# Designing a minibinder against a DUF7683 domain protein from Flavobacterium

The most distinctive residue of this site is a glutamate in a β-strand, with a phenylalanine two positions away on either side: a negative charge set among aromatic rings. The target is a DUF7683 domain-containing protein, and the binder is a 91-residue minibinder. All structures and changes in binding described here were predicted by computation, not measured.

Target sequence: MIVREIAIYQKEGDKYIKSFEIDLSAEKLINILNVDTDKDPNVYMVYAINKAQFLQLQKLIPNLKEINFENVELFYECFQTK

Starting design: LREMLEKVKELAKKIGKLDLDSEEAEKYAFEVVDIMSKELEKHGNVFEAEDDEILILAKFEKKRVFVLIHFEGKYFGFKLDENGNLMVDII

Modelled complex:
């Protein structure tokens, strides 16, 4: 089973804050994250999230509404569970 | 570049035949990550390579290494965290 997540780190230093699962399709993620579908059509790779992408994701993901983007670095990540 | 791609293909084939929880699979997976880490040092935080058989994406983010390999119809995912813990997946 494929799990898609947003990982949150402090902007300064490498301190991990938390992750949470998201329920977005590969198609939606391709459009928001500007994924190169020739290389990663299923969006299995990691992607750093910029401000414009954060604002789009924020509309779709309630967990992002309380996040101050200026204080964090956000990453989309994907992994497989058994 | 060709020598590196052939080595990665060899490693991926070996990993694909092993129990991913085995010590042997972990050994080969660390070899893949070591190769990609060296390429990331040369090329910055993103490295891509491909030929007619294999496609490799590698990224370095927040002291972590991510490798995605498409080879022989499978996706091999490698993640090395900041503490040196390795996760390997095949899809």
């Amino acid at each position: 089973m494929i799990v898609r997540e947003i990982a949150i780190y402090q902007k300064e230093g490498d301190k991990y804050i938390k992750s949470f699962e998201i329920d977005l399709s590969a198609e939606k993620l391709i459009n928001i994250l500007n994924v190169d579908t020739d290389k990663d059509p299923n969006v299995y790779m990691v992607y750093a999230i910029n401000k414009a992408q954060f604002l789009q994701l924020q509309k779709l993901i309630p967990n992002l509404k309380e996040i101050n983007f200026e204080n964090v670095e956000l990453f989309y990540e994907c992994f497989q569970t058994k | 570049l060709r020598e590196m791609l052939e080595k990665v293909k060899e490693l991926a084939k070996k990993i694909g035949k092993l129990d991913l929880d085995s010590e042997e699979a972990e050994k080969y997976a660390f070899e893949v990550v070591d190769i990609m880490s060296k390429e990331l040092e040369k090329h910055g935080n993103v490295f891509e390579a491909e030929d007619d058989e294999i496609l490799i994406l590698a990224k370095f983010e927040k002291k972590r290494v991510f490798v995605l390999i498409h080879f022989e119809g499978k996706y091999f995912g490698f993640k090395l965290d900041e503490n040196g813990n390795l996760m390997v997946d095949i899809i």

That glutamate is the target's Glu77, between Phe75 and Phe79. Nearby, the target's Asp14 and Glu73 add more negative charge, while Tyr44, Met45 and Val46 form a largely nonpolar patch and Lys39 adds a positive charge at a loop. In the starting model, the binder's Lys62 and Arg64 faced the acidic residues, Phe66 and Leu68 covered the nonpolar patch, and Glu48, Leu55 and Leu57 lay against Lys39. Each variant below was compared with the working design of that moment.

## 1. p.Glu48Ser with p.Leu57Phe

This variant paired two mutations on neighboring binder strands, p.Glu48Ser and p.Leu57Phe. It underperformed the working design in silico by a wide margin, and neither mutation was kept. Both original side chains had packed against the target's Lys39. The new model was too uncertain to show what replaced those contacts. Serine offers less side chain to cover Lys39, which may have contributed, but the two mutations cannot be separated.

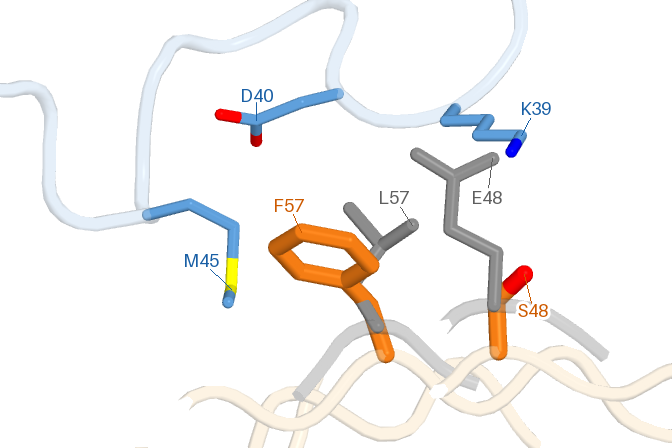
Close-up of p.Leu57Phe and p.Glu48Ser near the target's Lys39, Asp40 and Met45, with old side chains in gray, new ones in orange and target residues in blue. In every panel, a dashed line is a polar contact in that particular model; a bond that most other predictions lack is treated as absent in the text.

## 2. p.Leu57Trp with p.Met87Val

Here p.Leu57Trp, on strand 2, was combined with p.Met87Val, on strand 5. The pair was predicted to destabilize the complex, so the working design stayed unchanged. Leu57 had touched only Lys39, whereas Trp57 spread over the target's Lys39, Asp40, Met45 and Tyr47. Around it, Glu48 lost Lys39, Leu68 exchanged Met45 for Asp40, and Tyr75 exchanged Tyr44 for Pro41. Residue 87 made only marginal contact either way. The large tryptophan may have disturbed its neighbors, though the variant does not isolate its effect.

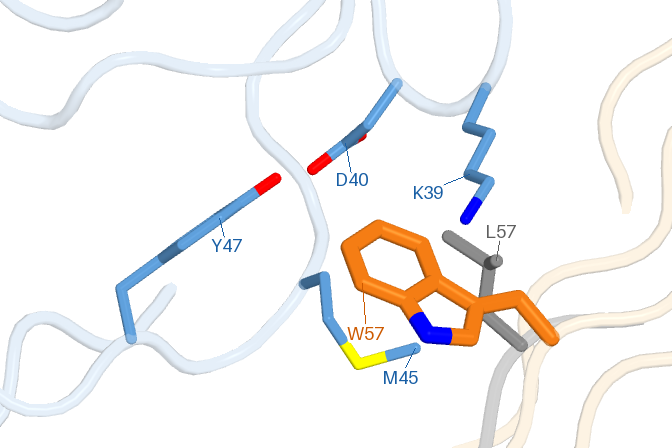
Close-up of p.Leu57Trp with the target's Lys39, Asp40, Met45 and Tyr47.

## 3. p.Glu61Tyr

The single mutation p.Glu61Tyr, on strand 2, left predicted binding about level with the working design, and it was not carried forward. Glu61 had packed on the target's Phe75. Tyr61 kept that contact and also reached Val46 and Ala48. The contacts alone do not explain why this wider packing brought no clear gain.

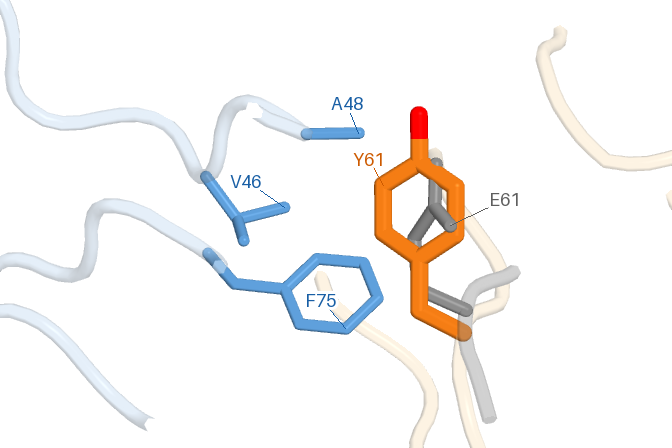
Close-up of p.Glu61Tyr with the target's Val46, Ala48 and Phe75.

## 4. p.Leu68Asp

On strand 3, p.Leu68Asp put an acid in place of a nonpolar side chain. It was predicted to destabilize the complex strongly and was dropped. Leu68 had packed on the target's Tyr44 and Met45, but the variant's interface was not modelled reliably enough to read new contacts. A likely reason is that a charged carboxylate is a poor partner for this largely nonpolar patch.

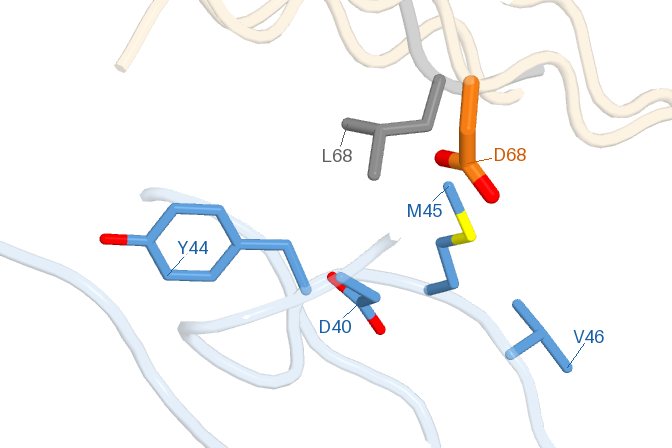
Close-up of p.Leu68Asp with the target's Asp40, Tyr44, Met45 and Val46.

## 5. p.Lys59Gly with p.Lys79Leu

Two lysines were replaced together, by p.Lys59Gly on strand 2 and p.Lys79Leu on strand 4. The variant fell far below the working design in silico, and both lysines were retained. Lys59 had packed on the target's Met45 and Val46 while its side chain hydrogen-bonded to the backbone of Val46; the side chain of Lys79 had done the same with the backbone of Cys78. The replacements had no dependable modelled placement, but neither glycine nor leucine has a side chain able to make such hydrogen bonds. That probably mattered, in shares that remain unknown.

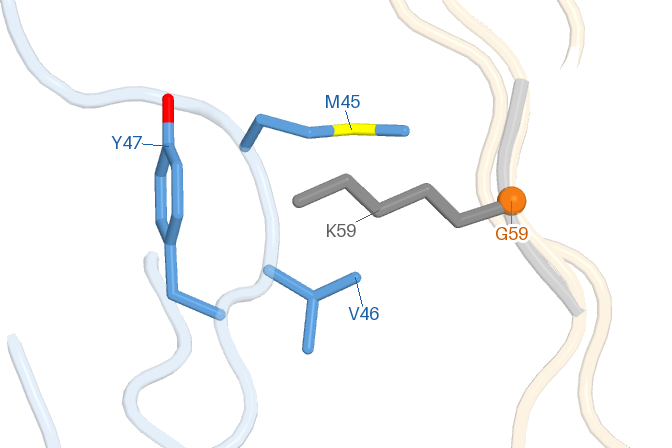
Close-up of p.Lys59Gly, laid onto the earlier design's pose, with the target's Met45, Val46 and Tyr47.

## 6. p.Lys59Arg

The mutation p.Lys59Arg kept a positive charge at the same position on strand 2. It nevertheless underperformed in silico, and Lys59 stayed in the working design. Arg59 preserved the packing on the target's Met45 and Val46 and the side-chain hydrogen bond to the backbone of Val46, and it added Tyr47. Elsewhere, Lys79 gained packing on Phe79. Nothing in these contacts accounts for the loss; arginine's greater bulk is one possibility.

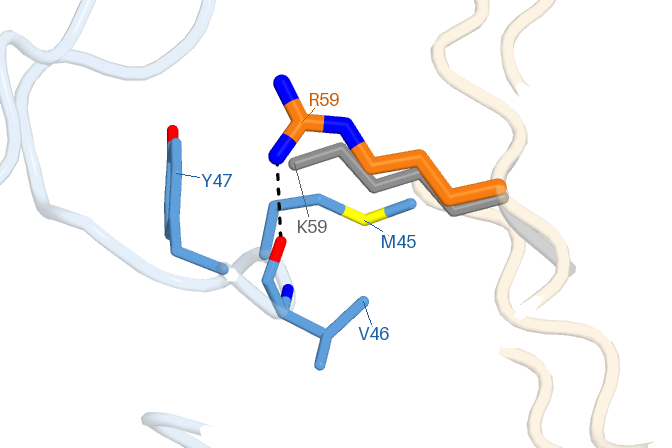
Close-up of p.Lys59Arg with the target's Met45, Val46 and Tyr47.

## 7. p.Asp89Trp

On strand 5, p.Asp89Trp exchanged a small acid for a large aromatic. It was predicted to stabilize the complex, and the working design carried Trp89 from here on. Asp89 had packed only on the target's Gln80, while Trp89 covered Cys78, Phe79 and Gln80. Nearby, Met87 now packed on Phe79, Glu82 formed a hydrogen bond with Tyr9, and Lys79 gave up its bond to the Cys78 backbone for a salt bridge with Glu77. The larger aromatic surface probably suited this strand, which includes Phe79.

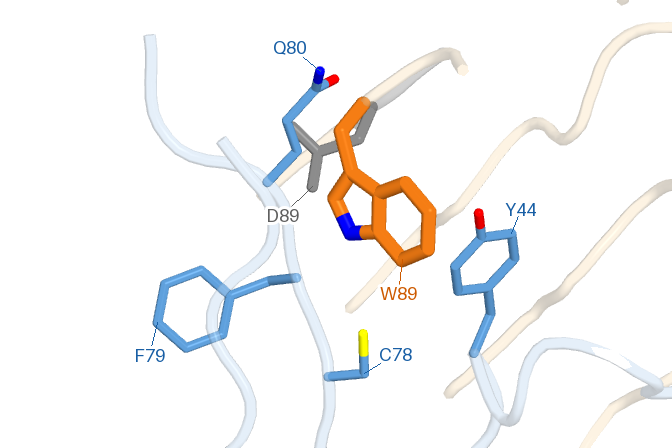
Close-up of p.Asp89Trp with the target's Tyr44, Cys78, Phe79 and Gln80.

## 8. p.Ala58Leu with p.Lys62Arg

This variant joined p.Ala58Leu, on strand 2, to p.Lys62Arg, in the loop that follows. It was predicted to bind less well than the working design and was set aside. Residue 58 only grazed the target's Met45 before and after. Arg62 kept the salt bridges with Asp14 and Glu73 and the packing on Glu73 and Phe75, lost its packing on Tyr9, and gained side-chain hydrogen bonds to the backbone of Gln10, Lys11 and Gly13. Glu82 also lost its bond to Tyr9. The mostly richer contacts at Arg62 do not explain the decline.

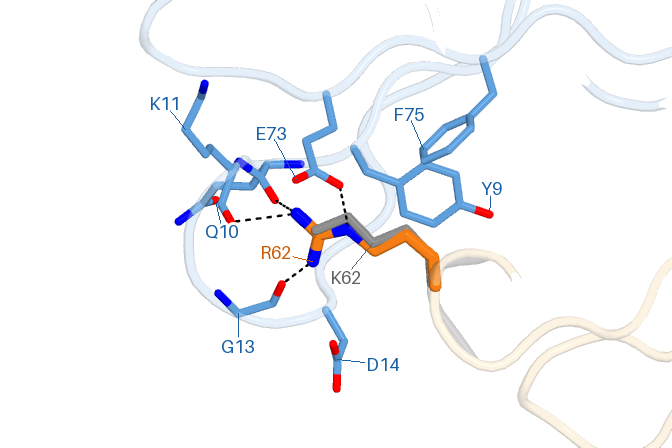
Close-up of p.Lys62Arg with the target's Tyr9, Gln10, Lys11, Gly13, Asp14, Glu73 and Phe75.

## 9. p.Leu68Lys

With p.Leu68Lys, position 68 received a long, positively charged side chain. The variant underperformed by a large margin in silico, and Leu68 remained. The leucine's packing on the target's Tyr44 and Met45 had no trustworthy counterpart in the new model. As with aspartate here, the probable difficulty was placing a charge against a mainly nonpolar patch.

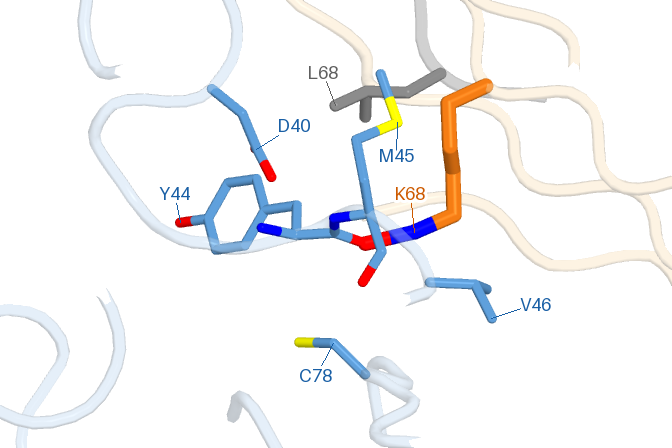
Close-up of p.Leu68Lys with the target's Asp40, Tyr44, Met45, Val46 and Cys78.

## 10. p.Lys59Glu with p.Phe66Arg

Two adjacent strands changed at once, through p.Lys59Glu and p.Phe66Arg. The complex was predicted to be strongly destabilized, and neither mutation was kept. Lys59 had packed on the target's Met45 and Val46 and hydrogen-bonded to the Val46 backbone; Phe66 had packed on Met45, Val46 and Glu77. No new contacts could be read with confidence. Replacing the nonpolar Phe66 ring with a charged side chain may have hurt, but the effect of Glu59 cannot be subtracted.

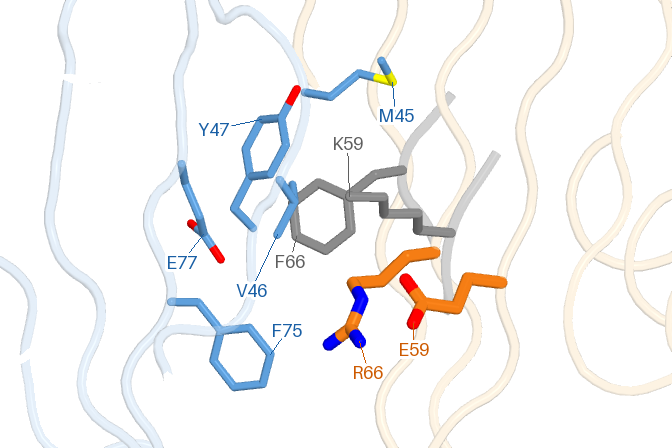
Close-up of p.Phe66Arg and p.Lys59Glu with the target's Met45, Val46, Tyr47, Phe75 and Glu77.

## 11. p.Ala58Leu with p.Phe66Met

This time p.Ala58Leu accompanied p.Phe66Met. The variant fell well short of the working design in silico and was discarded. Leu58 still just grazed the target's Met45. Met66 held on to Val46 but lost the packing on Met45 and Glu77 that Phe66 had provided. Ile91 gained Gln80, while Glu82 lost its hydrogen bond to Tyr9. The slimmer, non-aromatic methionine may have covered too little surface, although Leu58 could also have contributed.

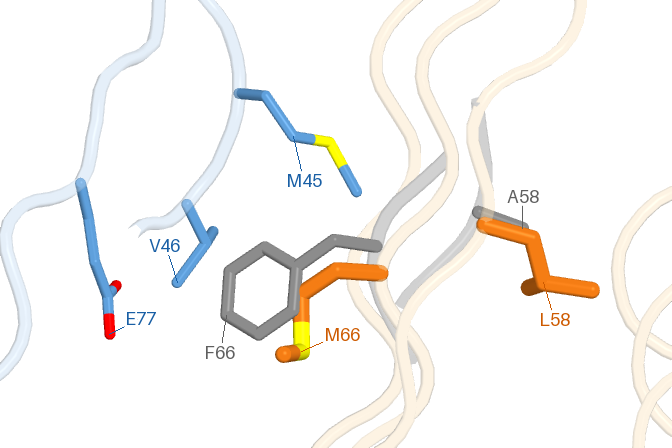
Close-up of p.Phe66Met and p.Ala58Leu with the target's Met45, Val46 and Glu77.

## 12. p.Lys62Leu with p.Phe66His

The mutations were p.Lys62Leu, in the loop, and p.Phe66His, on strand 3. Together they were predicted to destabilize the complex severely, so both original residues stayed. Leu62 packed on the target's Tyr9, Phe75 and Glu77 but lost the salt bridges with Asp14 and Glu73. His66 kept Met45 and Val46 but not Glu77. Arg64 lost its hydrogen bond and packing with Tyr9, Glu82 lost its bond to Tyr9, and Glu61 gained Val46. Leucine cannot offer a charge to the acidic residues, a plausible part of the loss.

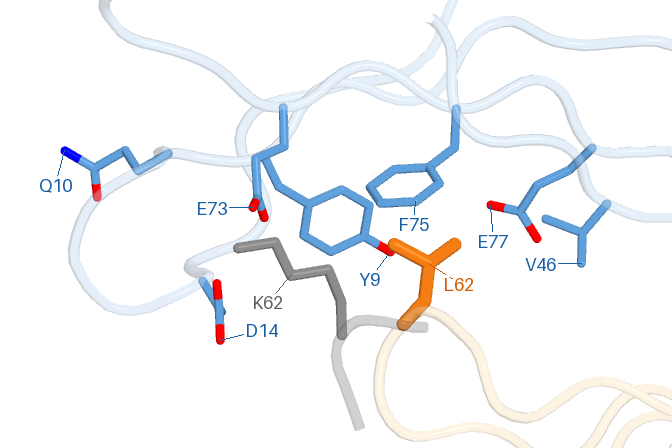
Close-up of p.Lys62Leu with the target's Tyr9, Gln10, Asp14, Val46, Glu73, Phe75 and Glu77.

## 13. p.Leu57His with p.Arg64Phe

Here p.Leu57His was combined with p.Arg64Phe on the neighboring strand. The pair did much worse than the working design in silico and was rejected. Leu57 had packed on the target's Lys39. Arg64 had packed on and hydrogen-bonded to Tyr9, and had formed a salt bridge with Glu77. The replacements were not placed with confidence. Phenylalanine can form no salt bridge with Glu77, which may have been costly, but His57 changed at the same time.

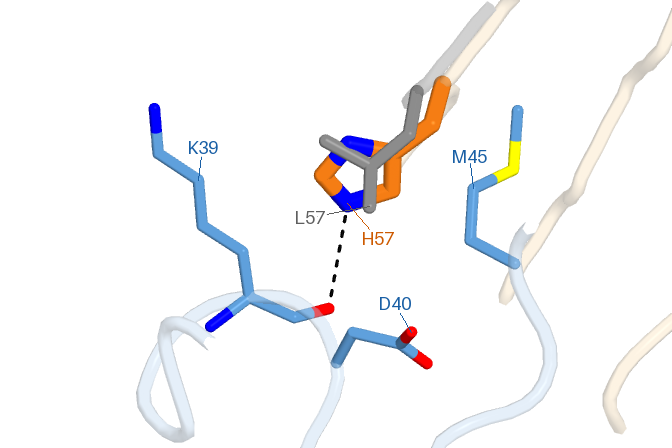
Close-up of p.Leu57His with the target's Lys39, Asp40 and Met45.

## 14. p.Glu48Asp

The mutation p.Glu48Asp shortened an acid on strand 1. Predicted binding was essentially unchanged, and Glu48 was retained. Both residues packed on the target's Lys39 and formed a salt bridge with it; Ile91 also gained packing on Gln80. Keeping the negative charge probably explains the similar result.

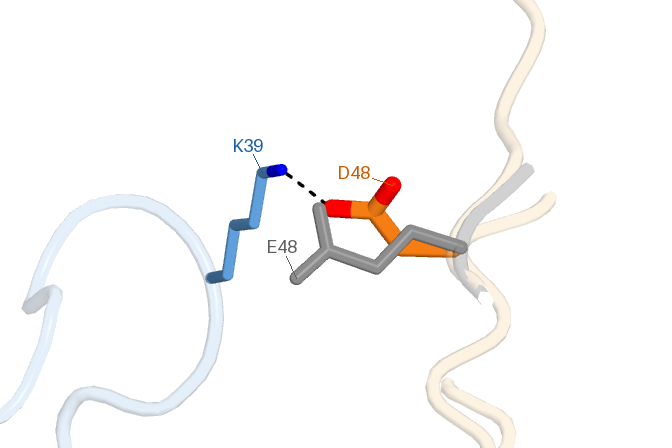
Close-up of p.Glu48Asp with the target's Lys39.

## 15. p.Phe60Lys with p.Phe66Tyr

This variant combined p.Phe60Lys, on strand 2, with p.Phe66Tyr, on strand 3. It outperformed the working design in silico, and both mutations were carried forward. Residue 60 had no lasting target contact before or after. Tyr66 kept the packing on the target's Met45, Val46 and Glu77 and added a hydrogen bond to Glu77. In the loop, Lys62 lost its salt bridge with Asp14 and its packing on Tyr9 and Phe75, but its side chain bonded to the Lys11 backbone. Lys63 made a backbone hydrogen bond to Asp14, and Arg64 a salt bridge with it. Tyrosine's hydroxyl allows a bond that phenylalanine cannot make, a possible source of the gain, yet the share due to Lys60 is unknown.

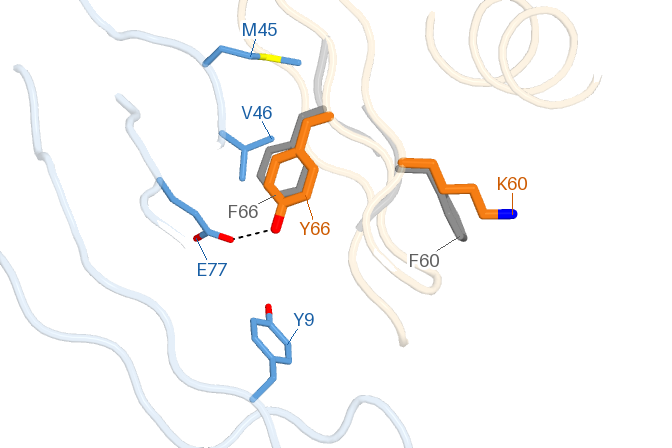
Close-up of p.Phe66Tyr and p.Phe60Lys with the target's Tyr9, Met45, Val46 and Glu77.

## 16. p.Glu48Trp

Position 48 changed from an acid to a large aromatic in p.Glu48Trp. The variant was predicted to perform about as well as the working design, and it was not adopted. Glu48 had formed a salt bridge with the target's Lys39; Trp48 packed on Lys39 instead, and Leu57 gained packing on Met45. The new packing may have compensated for the lost charge pairing.

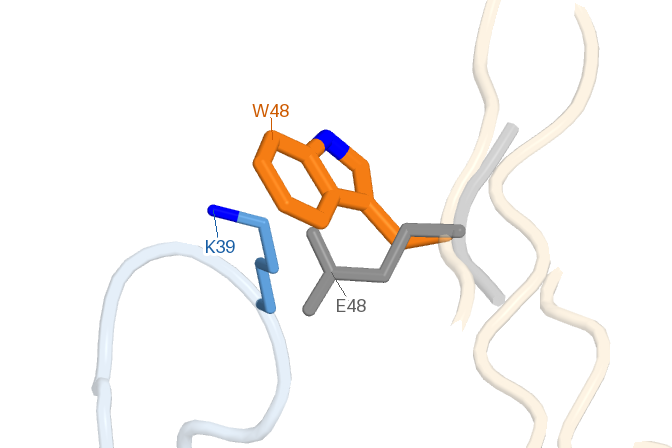
Close-up of p.Glu48Trp with the target's Lys39.

## The final design

The best design carried p.Asp89Trp, p.Phe60Lys and p.Phe66Tyr, and was predicted to bind far better than the starting design. Its interface was modelled with confidence, but whether it binds in reality is unknown.

Final design: LREMLEKVKELAKKIGKLDLDSEEAEKYAFEVVDIMSKELEKHGNVFEAEDDEILILAKKEKKRVYVLIHFEGKYFGFKLDENGNLMVWII

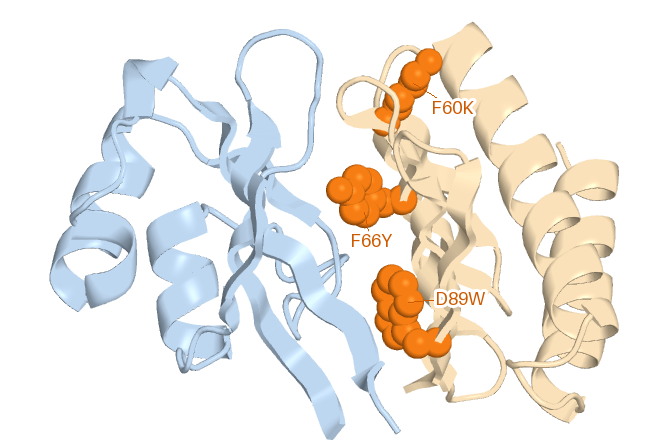
The whole final complex, with the target in pale blue, the binder in pale orange and the side chains that differ from the start as orange spheres.

## What this target wants from a binder

The predictions favored a nonpolar center flanked by charges that answer the target's own. At binder position 68, leucine suited the target's Tyr44 and Met45, and either sign of charge was strongly unfavorable. At 66, an aromatic ring over Met45, Val46 and Glu77 looked best. Tyrosine could also hydrogen-bond to Glu77, though its benefit was never separated from that of Lys60. Arginine, methionine and histidine at 66 all appeared in much weaker variants, each alongside another mutation.

At 89, a broad aromatic was favored against Cys78, Phe79 and Gln80, the clearest single gain. Position 59 favored lysine, since even arginine alone was worse. Lysine at 62 and arginine at 64 suited the acidic Asp14, Glu73 and Glu77, and removing either charge coincided with large predicted losses, but only in paired variants. Lysine at 79 has similar, equally tentative support.

Near Lys39, leucine at 57 was the safest choice, as phenylalanine, tryptophan and histidine all appeared in weaker pairs. Position 48 was more tolerant: glutamate, aspartate and tryptophan performed alike, and only the pair containing serine fell behind. Position 61 accepted glutamate or tyrosine. The main things to avoid are charges against the Tyr44 and Met45 patch, loss of the basic residues facing the acids, and the assumption that more contacts mean better binding: Arg59 and Trp57 both gained contacts in variants predicted to be worse.